Interviewer: The target is bacterial peptide deformylase: MAILPIYEVPHPILKQVAAPVARVDERVVRLLEDMAETMYAAPGIGLAAPQVGVSERILVTAVPVREGVSREEEADEELGSRSYLTELVNPVITEADGLCVFDEGCLSVPDMVVEVERASRIVIEALDRHGQLFSFEAHGFYAVVFQHEMDHLDGRTLVDRLSPLKRRMYLKKLKKRRRNGPGSDERPAVAGS

The starting minibinder is: MDISEYYVFRFMLKRFLKAKGYSPEIIKKALEILSEFYKKGDFSLKELRKKLKQYGVDFILYE

Predicted starting complex, target first:
């Protein structure tokens, strides 16, 4: 399994509407595995394929939607394992209601926190790694995570929620940061940036 | 927030702080602060982040 480079704004891949996956094959399964490894290493609790340079409707999360976590020792072991890895191919939100507000962060928008309003309850349908259709319900913070990743599939990031002035200031700051690194062109930022 | 969410936040906070190279002492203090917020029953990530900044921790939950 490999750690993939994570692309940061304003990279154009993050603005593309991701294409549906035609078939869940070995390439898609390998991508899911590499995305999970990348998410865990970052660390993050969600990752969408556009963030790793692939404009396809694929995402992974480390939230325990199928089985809750009731003990600290269990959380450390279970959250780092594939048992709590959720892999979604061609996800669609079929139900959304309620309201919650959360301070969101994004690996593709480093050092930025944005207060975002989301549905507090969602139902998602998707294909799993075997190409089989499944669905589940998520609430509160877990619902926020999936909606955040779904935004990436539609070419949207947290910078789109900033005022034009704040967006310009942030992007200018980020551009300055990159001039101090090796290679100043469109190279993606690696884990730890 | 329920107990499951609390343990997810605890896991992520610990991993974030380790990845950023914070000392074990600071990590322990941060986890204690999170526990106190949970016990109060009115958890707010915004207020947690504000409190953590007093100890030099700029926690970002990366989704």
């Amino acid at each position: 399994m490999a750690i993939l480079p994570i692309y940061e704004v304003p990279h154009p891949i993050l603005k593309q509407v991701a294409a549906p996956v035609a078939r869940v094959d070995e390439r898609v399964v390998r991508l899911l595995e590499d995305m999970a490894e990348t998410m865990y290493a970052a660390p993050g609790i969600g990752l969408a394929a556009p963030q790793v340079g692939v404009s396809e409707r694929i995402l992974v999360t480390a939230v325990p939607v199928r089985e809750g976590v009731s003990r600290e020792e269990e959380a450390d072991e279970e959250l780092g394992s594939r048992s709590y890895l959720t892999e979604l191919v061609n996800p669609v939100i079929t139900e959304a209601d309620g309201l919650c507000v959360f301070d969101e962060g994004c690996l593709s928008v480093p050092d930025m926190v944005v207060e975002v309003e989301r549905a507090s309850r969602i139902v998602i349908e998707a294909l799993d790694r075997h190409g089989q259709l499944f669905s589940f319900e998520a609430h509160g913070f877990y619902a926020v995570v999936f909606q955040h990743e779904m935004d990436h599939l539609d070419g949207r990031t947290l910078v789109d929620r900033l005022s034009p002035l704040k967006r310009r200031m942030y992007l200018k700051k980020l551009k300055k940061r990159r001039r101090n690194g090796p290679g100043s062109d469109e190279r993606p930022a690696v884990a730890g940036s | 927030m329920d107990i499951s969410e609390y343990y997810v936040f605890r896991f992520m906070l610990k991993r974030f702080l380790k990845a950023k190279g914070y000392s074990p002492e600071i990590i322990k203090k941060a986890l204690e602060i999170l526990s106190e917020f949970y016990k109060k029953g009115d958890f707010s990530l915004k207020e947690l982040r504000k409190k953590l900044k007093q100890y030099g921790v700029d926690f970002i939950l990366y989704e």

Designer: Every structure and outcome here is predicted, and none is measured.

Interviewer: Does K14→W/L61→M/E63→H in the binder improve binding, or is it a liability?

Designer: It's a predicted liability. W14 trades a salt bridge with target D76 for packing against target E77 and E78. M61 and H63 touch more of the target, but binder R15 loses its hydrogen bond to target Y40, and binder R49 leaves target V113. No single substitution can be blamed, and the starting design remains the current lead.

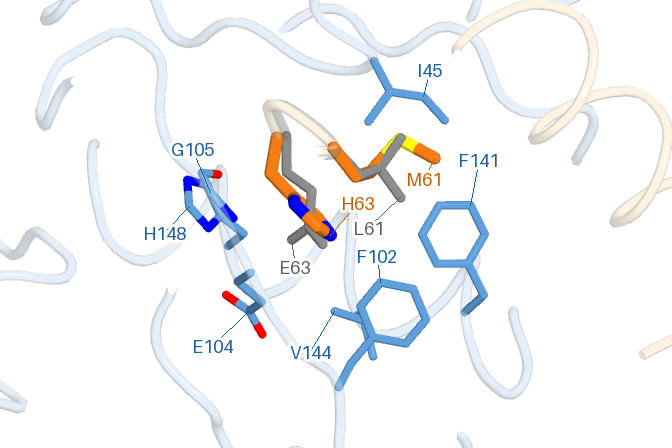
Binder E63→H and L61→M near target I45, F141 and H148, with old side chains gray, new ones orange and target residues blue. Here and below, any dashes link polar atoms that lie close in one sampled model; the text counts only contacts that most of the models share.

Interviewer: Tell me plainly whether R49→M helps or harms.

Designer: It harms predicted binding. Arginine, in the binder's third helix, rests against target V113, which methionine only grazes. Losing that packing may be the cost.

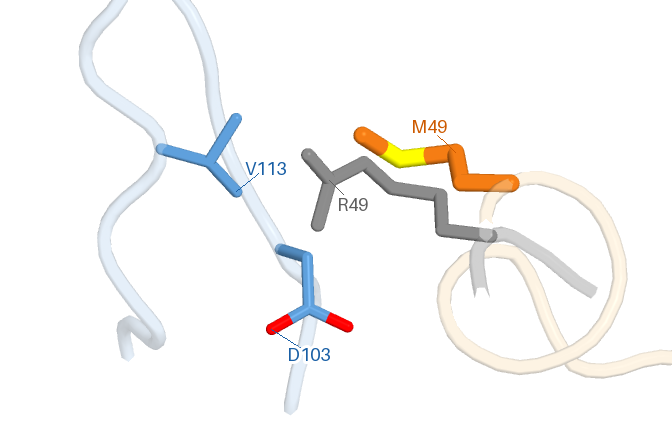
Binder R49→M beside target D103 and V113.

Interviewer: Would F9→M be a step backward?

Designer: No, a predicted step forward, and it becomes the current lead. In the first helix, phenylalanine contacts target F102 and F141, while methionine keeps only F141. A flexible side chain may fit this aromatic surface more comfortably, though the local contacts don't explain the gain. Elsewhere, binder R49 gains a salt bridge with target D103.

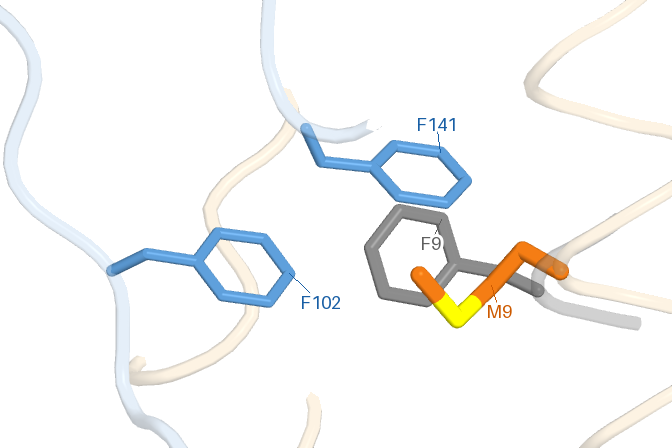
Binder F9→M beside target F102 and F141.

Interviewer: Choose one label for Y7→R/L45→S/Y62→E/E63→M: beneficial, detrimental, or neutral.

Designer: Beneficial in the model, so all four carry forward. In the binder's tail, M63 removes a negative charge beside target E104 and adds packing against target V144, plausibly a better match for this largely nonpolar pocket. E62 gives up some of tyrosine's packing but hydrogen-bonds to the target backbone at C106 and L107, as S45 does at D103. R7 keeps only glancing contacts. The credit can't be divided.

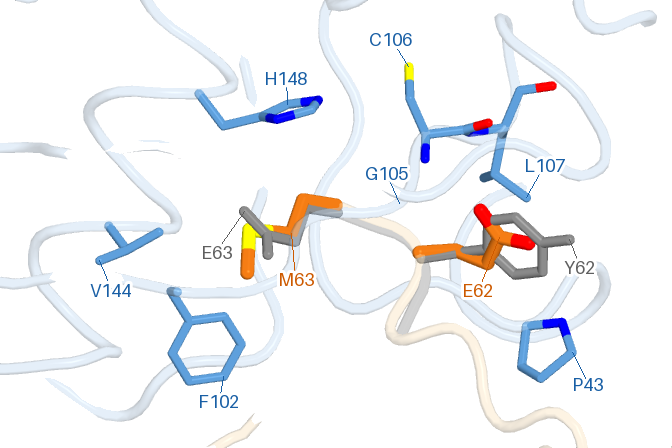
Binder E63→M and Y62→E among target C106, L107, V144 and H148.

Interviewer: What is the net effect of adding K50→R to the current lead?

Designer: Essentially none on predicted binding, so K50 stays. Neither side chain makes lasting contact with the target from this third-helix position.

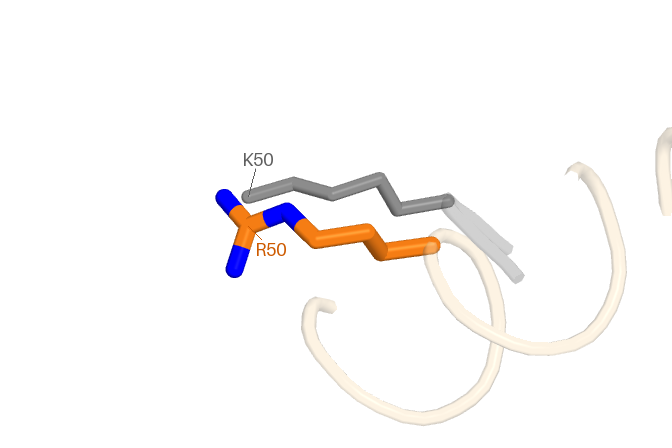
Binder K50→R, with no target residue near enough to draw.

Interviewer: Does M12→Y/I60→A/L61→V make the binder stick better?

Designer: Yes, computed binding improves, and this variant becomes the current lead. Y12, in the first helix, keeps methionine's packing against target G44 and I45, and adds both packing and a hydrogen bond to the backbone at target P43. V61 preserves leucine's contacts, while A60 mostly withdraws from target V113. Tyrosine is a plausible contributor, but it isn't tested alone.

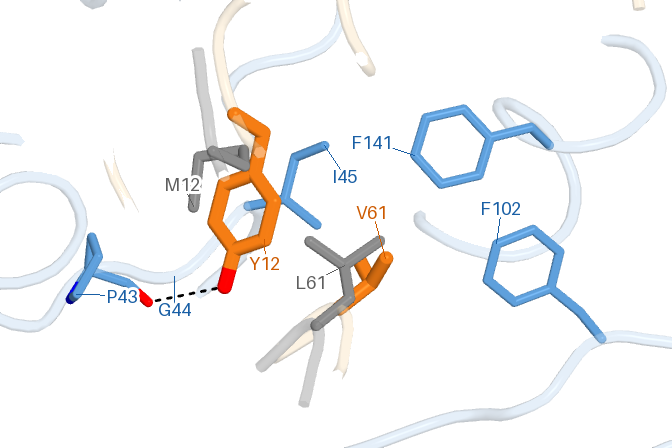
Binder L61→V and M12→Y near target P43, I45 and F141.

Interviewer: Is F16→L/K46→N/R49→E an improvement or a liability?

Designer: A large predicted liability. E49 replaces the salt bridge to target D103 with a like charge, and repulsion probably contributes. N46 hydrogen-bonds to that same aspartate, and L16 settles against target P43 as binder Y12 loses its packing there.

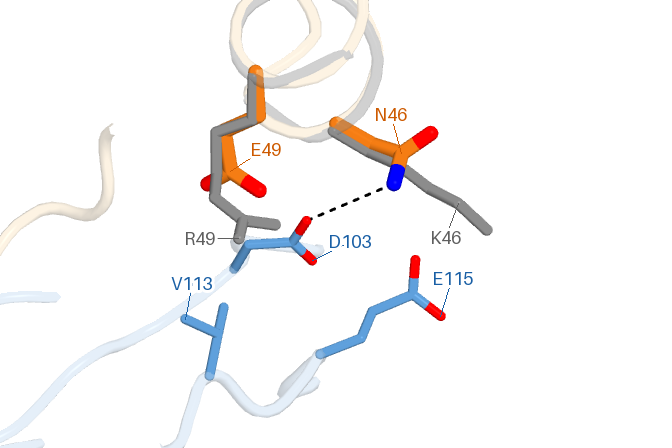
Binder R49→E and K46→N near target D103, V113 and E115.

Interviewer: Does Y12→E/K14→E/E62→I help or harm?

Designer: It harms modelled binding badly. E12 retains only packing against target I45, losing tyrosine's hold on target P43 and G44. I62 exchanges a hydrogen bond to target C106 for more packing, and E14 loses an already faint contact. I suspect position 12, though the substitutions are confounded.

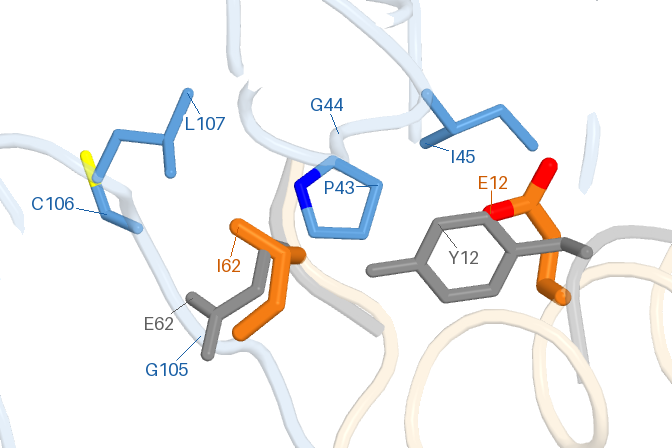
Binder E62→I and Y12→E near target P43, I45 and C106.

Interviewer: Would E5→Q/K46→E/R49→E/E62→N be a step backward?

Designer: Yes, predicted binding worsens. E46 and E49 put acids beside target E115 and D103, which probably repel them. Q5 moves its hydrogen bond from target F141 to H139. N62 bonds to the target backbone at P43 instead of C106, while binder Y12 loses its contacts with P43.

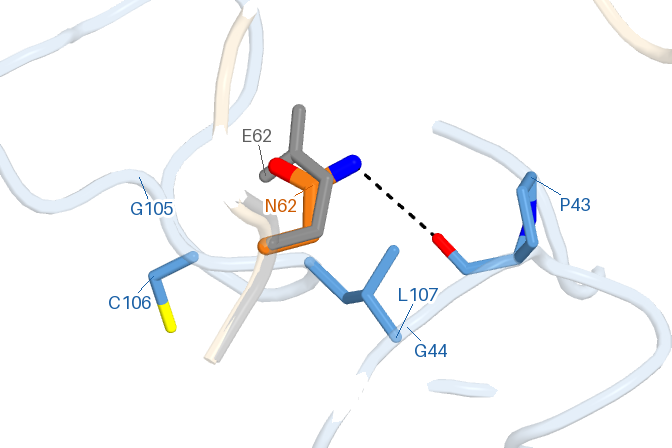
Binder E62→N near target P43, C106 and L107.

Interviewer: Is Y12→A/F16→Y/S45→A/R49→Y beneficial, detrimental, or neutral?

Designer: Strongly detrimental, by prediction. A12 hardly reaches the target loop that tyrosine covers, although Y16 leans on target P43. A45 and Y49 still pack against the target, but give up the hydrogen bond and salt bridge to its D103. Either damaged patch could account for the drop.

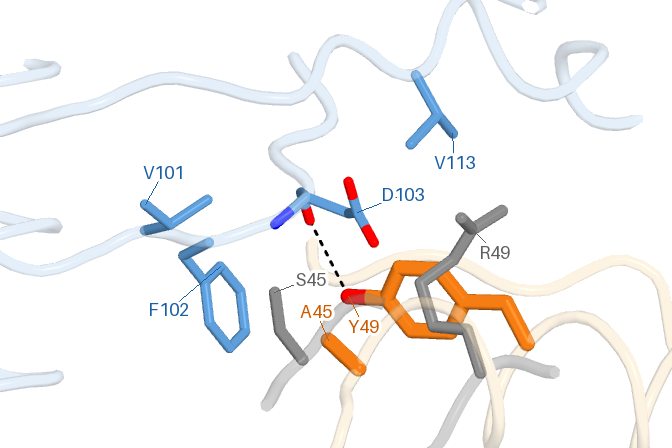
Binder R49→Y and S45→A near target F102, D103 and V113.

Interviewer: What is the net effect of S4→G/F16→L/E62→M?

Designer: No real change in predicted binding, so the current lead stands. G4 keeps a backbone hydrogen bond to target Y142 while losing serine's side-chain bond. L16 takes over packing against target P43 from binder Y12. M62 swaps a hydrogen bond to target C106 for broader packing and retains its backbone pairing with target I45. These positions seem tolerant, unless the effects cancel.

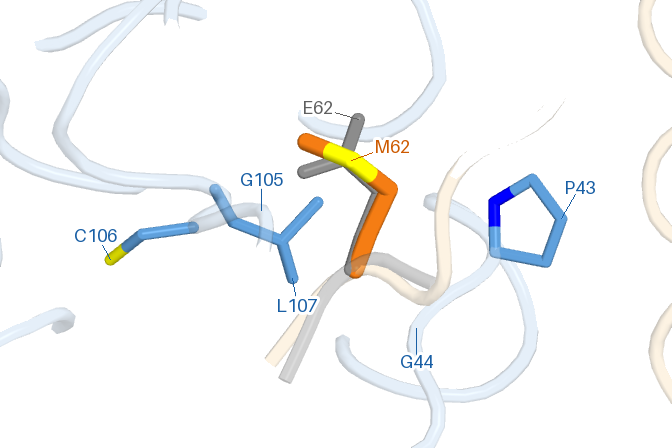
Binder E62→M beside target G105, C106 and L107.

Interviewer: Does E5→L/Y12→F/A60→K make the binder stick better?

Designer: No, predicted binding is far worse. F12 keeps tyrosine's packing but lacks the hydroxyl to bond with the target backbone at P43. L5 loses its hydrogen bond to target F141 and its packing against target Y142, while K60 reaches target V113. The lost polar contacts may matter, but neither is isolated.

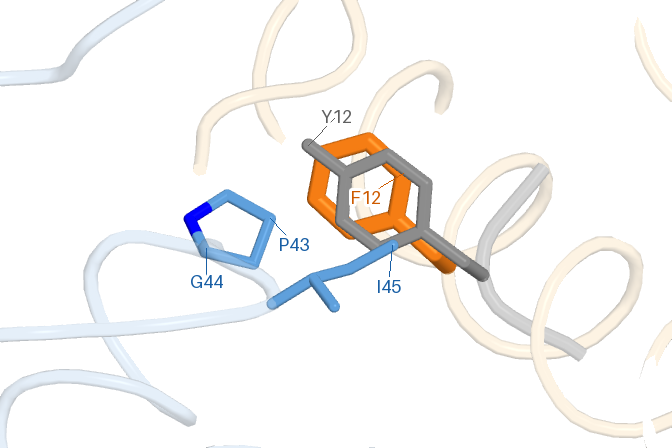
Binder Y12→F beside target P43, G44 and I45.

Interviewer: Does E5→Q alone improve binding, or is it a liability?

Designer: Neither; it's about neutral in the model, and E5 stays. Glutamine bonds to the target backbone at H139 instead of F141 and still lies against target Y142. The charge appears dispensable, which suggests that the earlier variant containing Q5 suffers from its other substitutions.

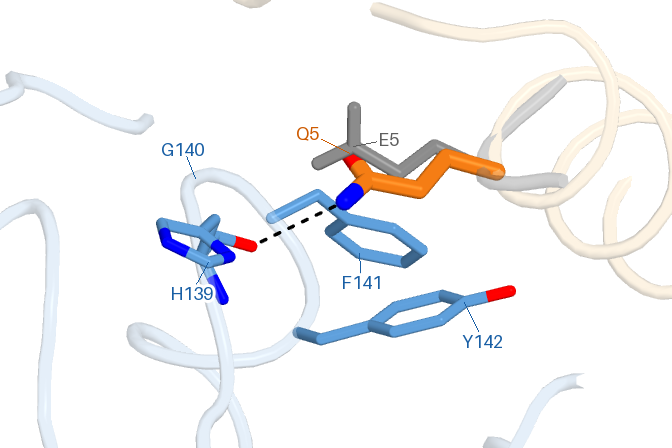
Binder E5→Q near target H139, F141 and Y142.

Interviewer: Tell me plainly whether K46→R helps or harms.

Designer: Neither, really, as predicted, so K46 stays. Lysine only brushes target D103 and E115, whereas arginine forms salt bridges with both. Those contacts don't explain the flat result, although exposed salt bridges often earn little because water competes for the charges.

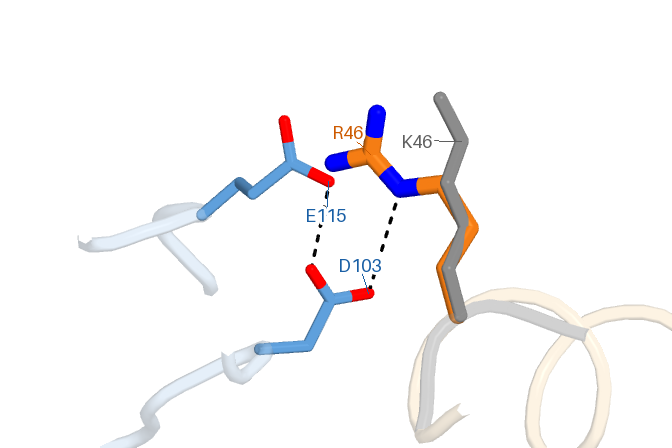
Binder K46→R beside target D103 and E115.

Interviewer: Would S4→G/E5→R/Y12→L be a step backward?

Designer: Yes, computed binding falls sharply. L12 touches target I45 but loses P43 and G44. G4 no longer hydrogen-bonds to target Y142, and R5 loses the bond to target F141, though its backbone bonds to Y142. Since an earlier variant tolerates G4, suspicion falls more on the other two substitutions.

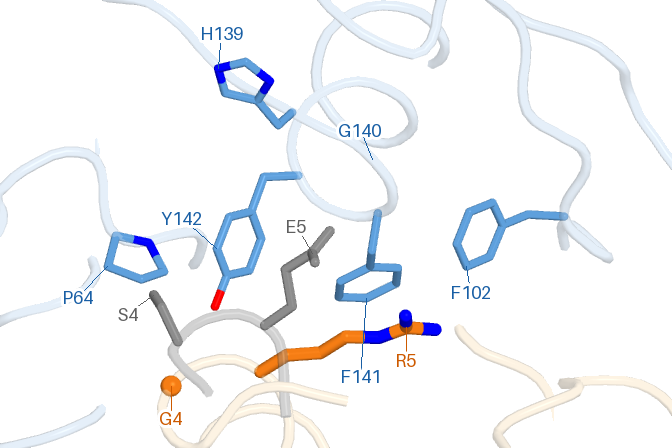
Binder E5→R and S4→G near target F141 and Y142.

Interviewer: Choose one label for E5→D/R49→K/M63→R: beneficial, detrimental, or neutral.

Designer: Severely detrimental in the prediction. The binder can't be placed reliably, so its new contacts are unknown. Forcing a charged arginine into the pocket that holds M63 could be costly, but that is conjecture.

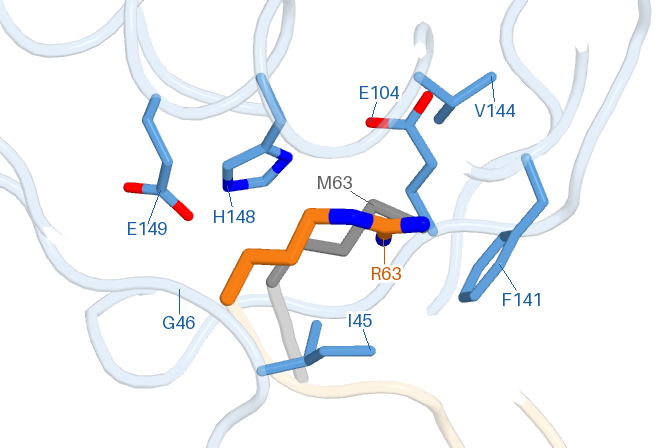
Binder M63→R with target I45, E104, V144 and H148.

Interviewer: Which design comes out best overall?

Designer: The one combining F9→M, Y7→R/L45→S/Y62→E/E63→M and M12→Y/I60→A/L61→V. It is predicted to bind far better than the start, with a confidently modelled interface.

Its sequence is: MDISEYRVMRFYLKRFLKAKGYSPEIIKKALEILSEFYKKGDFSSKELRKKLKQYGVDFAVEM

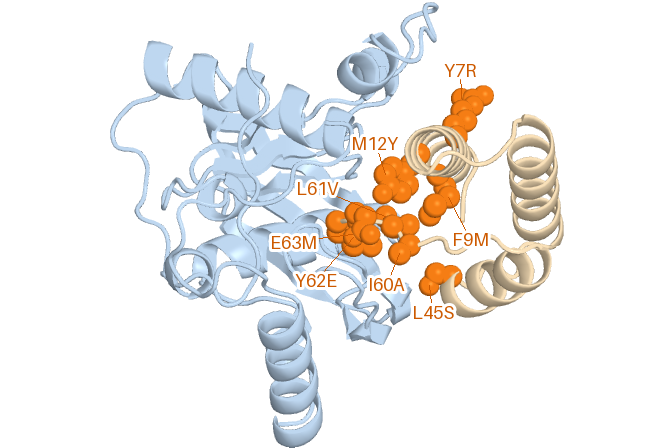
The final complex, with the target pale blue, the binder pale orange and side chains that differ from the start as orange spheres.

Interviewer: What does this target want from a binder?

Designer: The predictions favor a tail whose backbone, at binder positions 61 to 63, pairs with target I45 and G105. A nonpolar side chain suits 61, and methionine suits 63, near target V144, V145 and H148. Position 62 appears more permissive.

In the binder's first helix, they favor methionine at 9 against target F102 and F141, glutamate or glutamine at 5 for hydrogen bonding, and tyrosine at 12 on the target's P43 loop. Every variant replacing that tyrosine fares far worse, though always alongside other substitutions.

In the third helix, they favor arginine at 49 against target D103 and V113, with serine at 45 bonding to the target backbone nearby. They argue against acids facing target D103, E104 or E115, against giving up binder Y12 or R49 and, more tentatively, against arginine at binder position 63.